# Editing a minibinder against IscA

An exposed protein strand poses a double chemical problem: its backbone offers hydrogen bonds that demand precise alignment, while its side chains mix oily and charged groups. Here a 71-residue minibinder faced such strands, with adjoining loops and a helix, on the Fe-S cluster assembly iron-binding protein IscA from Micromonosporaceae.

Target sequence: MLMLTDPAVTAVRNLTHQPNAPEGAGLRIATDPTRGALTLTVTPAPWTGDAVIDTEGARLFLDAEAATMLDDKALDVATDAEGRMEFRVGEQPV

Starting binder: SLQAIEVPLYQDGIKQFFQIFYYEDEKGNFIPLFSFPAIVNDKTDIKAVRKEALAWGKEQAKKYLEEKAAQ

Folding the sequences together gives this model.
Amino acid sequence: MLMLTDPAVTAVRNLTHQPNAPEGAGLRIATDPTRGALTLTVTPAPWTGDAVIDTEGARLFLDAEAATMLDDKALDVATDAEGRMEFRVGEQPV
Amino acid sequence: SLQAIEVPLYQDGIKQFFQIFYYEDEKGNFIPLFSFPAIVNDKTDIKAVRKEALAWGKEQAKKYLEEKAAQ
């Protein structure tokens, strides 16, 4: 199961808990087979068949392929020198 | 009004950013609509990509509002 670091929990909550946002909104992670890469968006609800992860109010919706690909991964966040955040996919701590 | 959040992602040596567009109506309700992804590398003109994403996002918001008005 994908693990979220504490900074990632905060970042996902910030993206999805906007004022007056739909109560069930989450960060959706999907696969784009034409690009061979993940895609990120915010959706008001999971799509049918999405895996749902809720870590301390940070909601993630993963399509089936992303859920499999990320099962042994961690989602982290770092801040660059300009203060901009960046999501990073890495290995879970052993 | 149409708003955008830029969300960078690094995975497997690939850097992308996503412009996530949402519409905030006159009551302040937030409606997430769509995202525009872009791969970022040494050859990427970030300013051009942001301009393209904004133009695309405005067109999607216009279509959304027209569809809502037609209901």

All structures and effects on binding were computed, not measured. Each mutant was compared with the template, the best design up to that point.

## G to Q at position 28, P to M at position 32

With these edits, the binder was predicted to bind far less strongly. In the template's third strand, the G28 backbone had hydrogen-bonded to target N20, and P32 had rested on target V42. The mutant could not be placed reliably, and neither edit could be blamed alone.

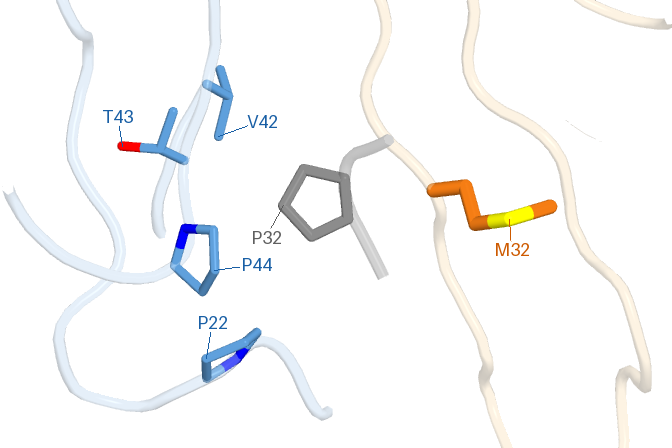
P to M at position 32, overlaid on the template's pose, with the old side chain gray, the new one orange and target P22, V42, T43 and P44 blue. Only one of the repeated predictions is pictured each time, with dashes for its possible hydrogen bonds; the description keeps to bonds found in a majority of the models.

## Y to L at position 10, I to W at position 20

Binding was likely to be far poorer after this pair. Binder Y10 had paired with the backbone of target F87 and V89, while I20 lay against target T41 and V42. No dependable complex emerged; crowding by tryptophan was one possible cause.

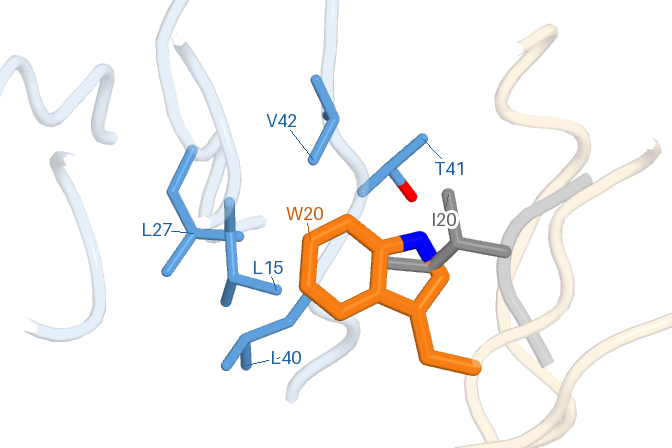
I to W at position 20, near target L15, T41 and V42.

## Q to Y at position 16, I to V at position 20

So edited, the binder was expected to engage the target far less readily. Binder Q16 had hydrogen-bonded to target R35 and the target L38 backbone. Tyrosine changed that polar group's reach and valine shortened a packing side chain, but the mutant's position remained uncertain.

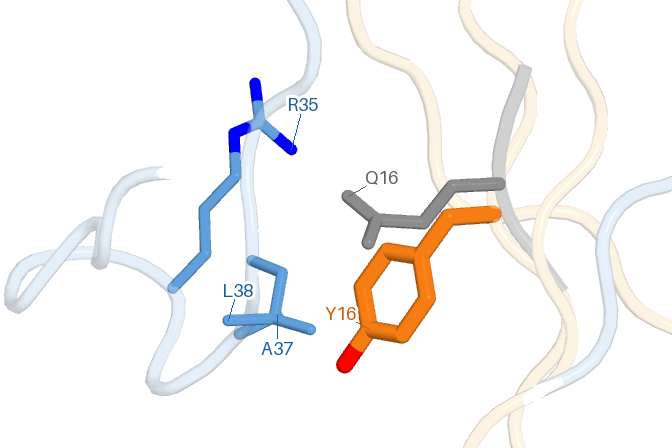
Q to Y at position 16, near target R35, A37 and L38.

## Q to D at position 16

According to the prediction, aspartate alone made the binder far worse at holding the target, with no settled arrangement. Its charge might have suited target R35, but it was shorter than glutamine and lacked a side-chain hydrogen-bond donor. The amide's geometry probably mattered more than charge.

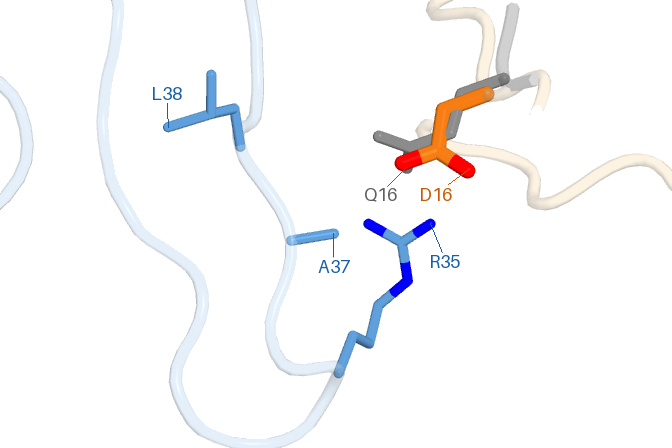
Q to D at position 16, overlaid on the template's pose beside target R35 and L38.

## P to Y at position 8

This edit appeared to enhance modelled binding greatly. Binder Y8 lay against target R84 and E86, kept the backbone bond to target F87 and added one to target M85. Proline lacked a backbone NH, so replacing it probably extended the strand pairing. Binder E6 also gained a salt bridge to target R84. This mutant became the template.

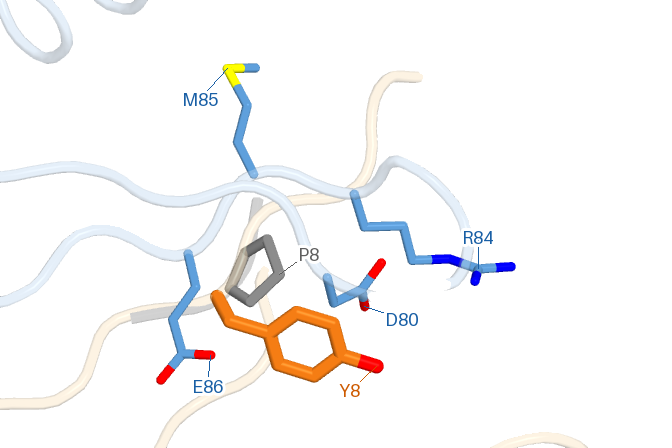
P to Y at position 8, near target R84, M85 and E86.

## N to Y at position 29, R to W at position 50

Introducing these edits lowered predicted binding. Binder W50 packed against target R84, replacing a close approach of like charges, but Y29 lost the asparagine's contact with target N20. Binder Q16 also lost its bond to target R35. Any electrostatic relief was apparently outweighed.

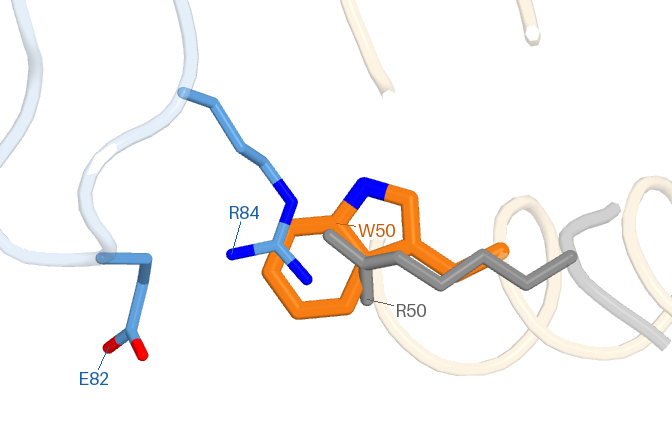
R to W at position 50, near target E82 and R84.

## K to R at position 15, Y to F at position 22

With both edits, the binder was predicted to bind more strongly. Binder R15 formed a salt bridge with target E86, which lysine had only grazed in the template. Binder F22 gave up a hydrogen bond to the target L15 backbone but stayed against target Q18 and V42. Arginine's reach may have helped, although neither edit was tested alone and binder E6 lost its salt bridge. Both were carried forward.

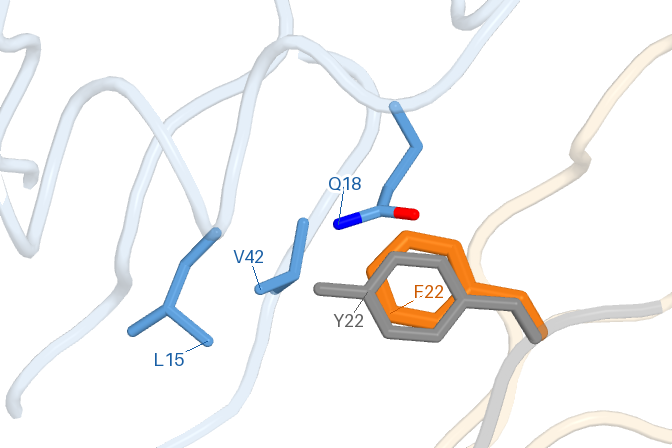
Y to F at position 22, near target L15, Q18 and V42.

## G to Y at position 28

Binding was likely to be far poorer with tyrosine here. Binder G28 had skimmed target P19 and N20, and the mutant found no convincing placement. As with the earlier glutamine, a side chain may have crowded the loop or restricted a backbone shape open to glycine.

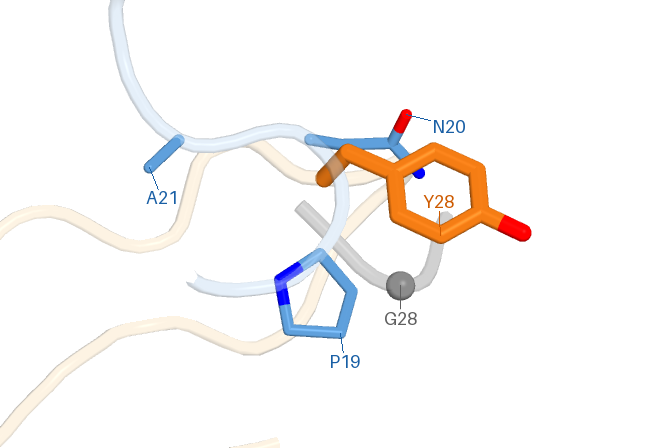
G to Y at position 28, overlaid on the template's pose beside target P19, N20 and A21.

## I to L at position 20

Carrying leucine, the binder was expected to bind about as before. Its side chain shifted from target V42 to target L15, apparently an even trade of hydrophobic contacts. The template kept isoleucine.

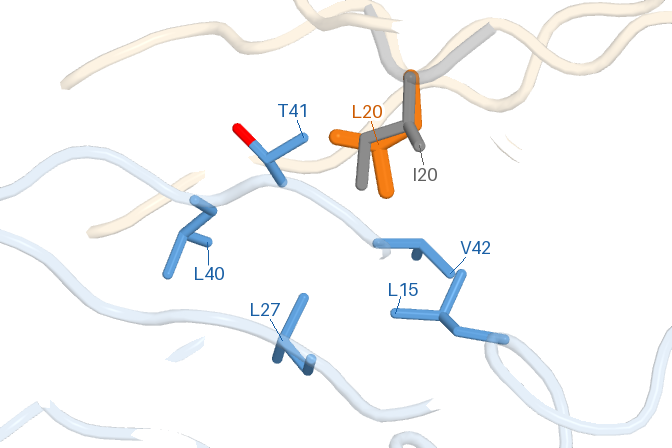
I to L at position 20, near target L15 and V42.

## P to S at position 32

According to the prediction, serine made the binder worse at holding the target. Binder P32 had nestled among target P22, V42, T43 and P44. Serine contacted only V42, and a new hydrogen bond to that residue's backbone seemed insufficient to repay the lost packing.

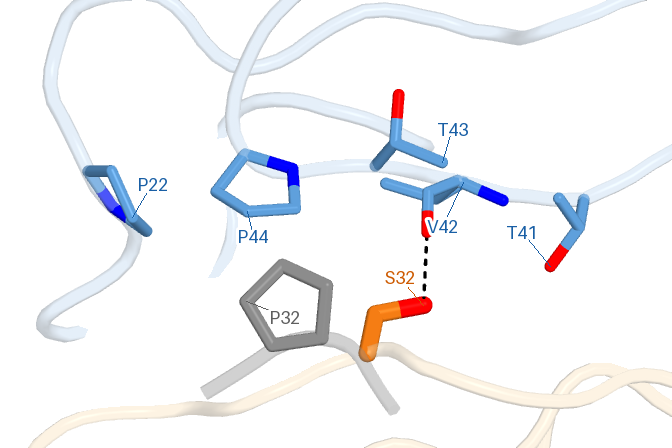
P to S at position 32, near target P22, V42 and P44.

## F to Q at position 18

This edit appeared to impair modelled binding severely. Binder F18 had covered target T39 and L40. Glutamine still touched L40 and hydrogen-bonded to the backbone of target L38 and L40, but binder L9, Q16 and I20 each lost a contact. The new bonds, which had to compete with water, probably could not replace the ring's packing.

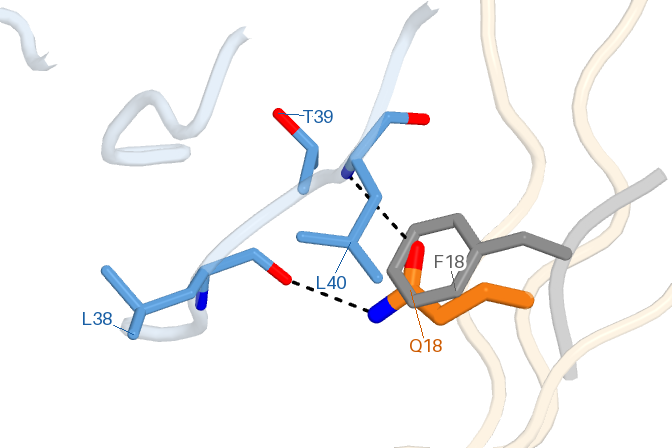
F to Q at position 18, near target L38, T39 and L40.

## L to M at position 9, F to D at position 18

Introducing this pair sharply lowered predicted binding and left no trustworthy complex. Binder L9 had lain against target L40 and F87, sharing L40 with binder F18. A charge on that oily patch was plausibly costly, consistent with the glutamine result; methionine's part was unresolved.

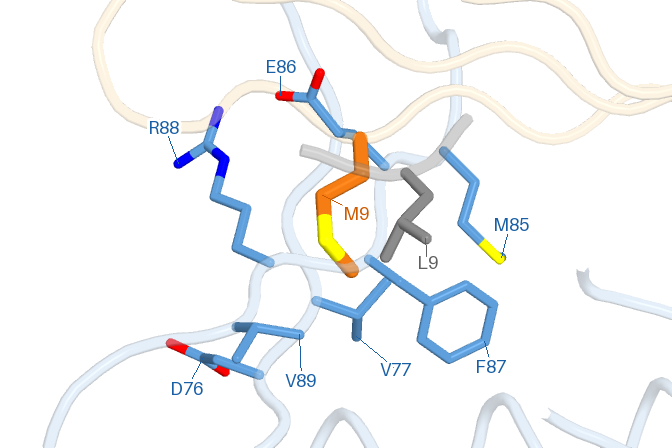
L to M at position 9, overlaid on the template's pose beside target M85, F87 and V89.

## F to L at position 30, I to E at position 39

Edited this way, the binder was predicted to bind less strongly. Binder L30 stayed against target Q18, but its backbone bond moved from target P19 to N20, and binder N29 lost its packing. Binder E39 formed no lasting contact, despite nearby target R35. Either edit could have been responsible.

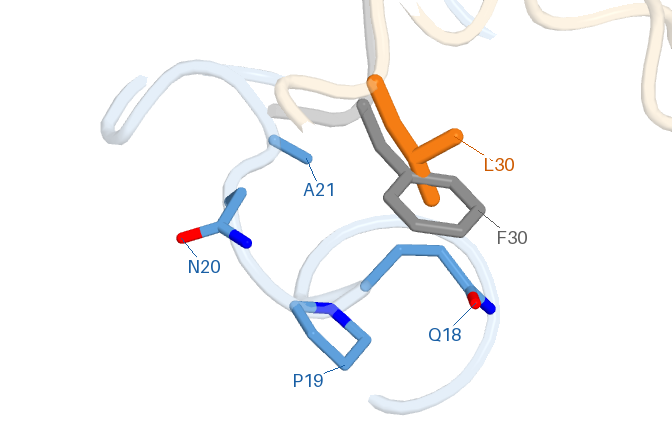
F to L at position 30, near target Q18, P19, N20 and A21.

## F to G at position 34

Binding was likely to be better with glycine here. Both residues only brushed target T41, but binder I20 now packed against T41, and the backbones of binder S35 and G28 gained hydrogen bonds to target T41 and N20, respectively. Removing the ring may have let the strand settle. This mutant became the template.

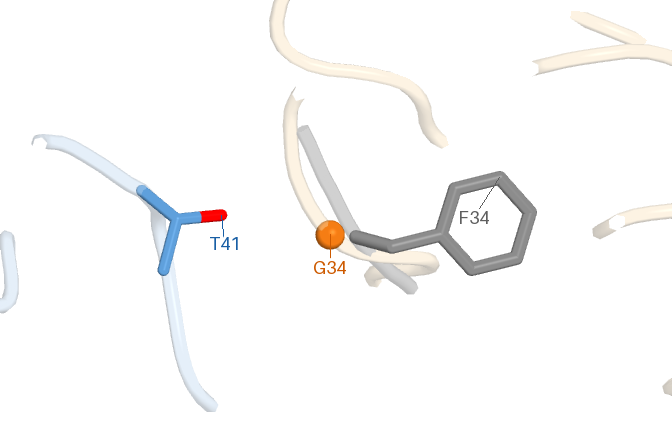
F to G at position 34, near target T41.

## N to D at position 29

With aspartate, the binder was expected to bind much as before. Its contact with target N20 became marginal, suggesting that this packing contributed little. The template kept asparagine.

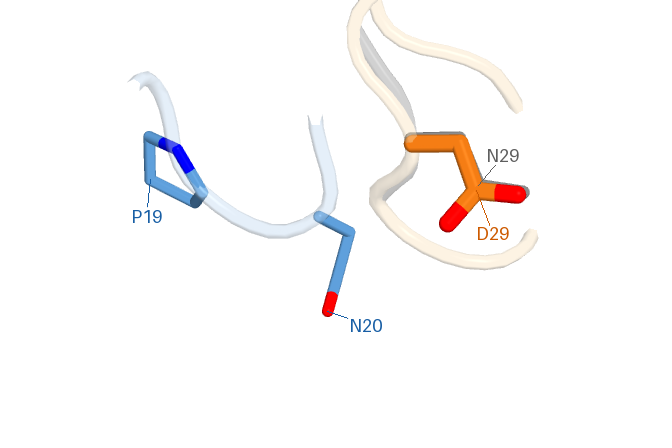
N to D at position 29, near target P19 and N20.

## Y to K at position 8, R to Y at position 15

According to the prediction, these edits made the binder far worse at holding the target, with no reliable placement. They removed the ring lying on target R84 and the charge paired with target E86. Lysine may also have repelled R84, but the effects could not be separated.

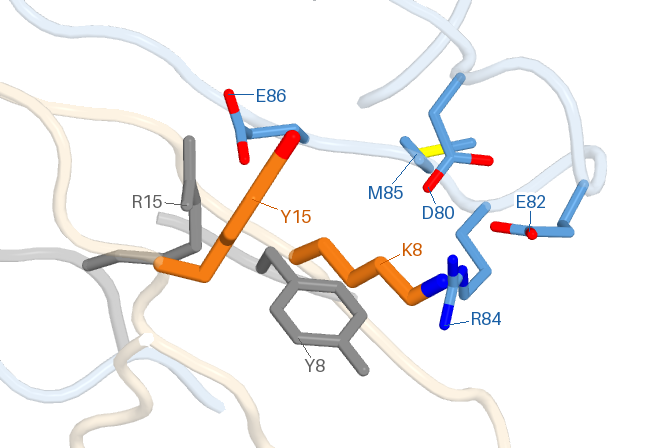
Y to K at position 8 and R to Y at position 15, overlaid on the template's pose beside target R84 and E86.

## The final design and the target's preferences

The best design combined P to Y at position 8, K to R at position 15, Y to F at position 22 and F to G at position 34. Its predicted binding was far better than the starting binder's, with a confidently modelled interface.

Final binder: SLQAIEVYLYQDGIRQFFQIFFYEDEKGNFIPLGSFPAIVNDKTDIKAVRKEALAWGKEQAKKYLEEKAAQ

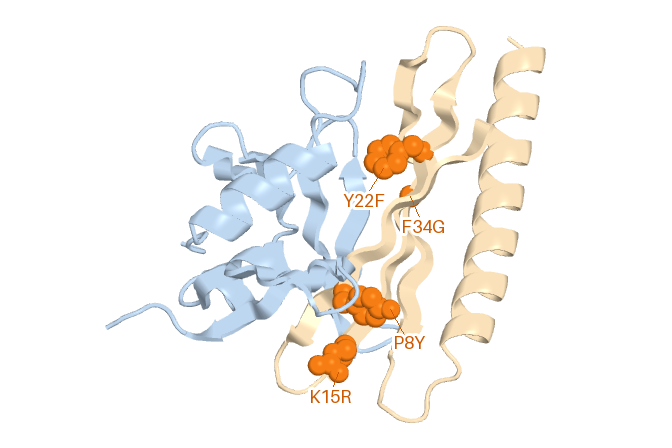
The final complex, with the target pale blue, the binder pale orange and the changed side chains as orange spheres.

The predictions favored a binder strand whose positions 8 and 10 paired with the backbone of target M85, F87 and V89, with tyrosine rather than proline at 8. Hydrophobic binder residues V7, L9 and F18 covered the adjoining surface, and position 20 accepted isoleucine or leucine. The preferred polar contacts came from glutamine at 16 and, tested alongside F22, arginine at 15. Along the binder's third strand, the models favored glycine at 28 and 34 and proline at 32. They argued against bulk at 28, aspartate at 16, and trading nonpolar packing at 18 or 32 for extra hydrogen bonds.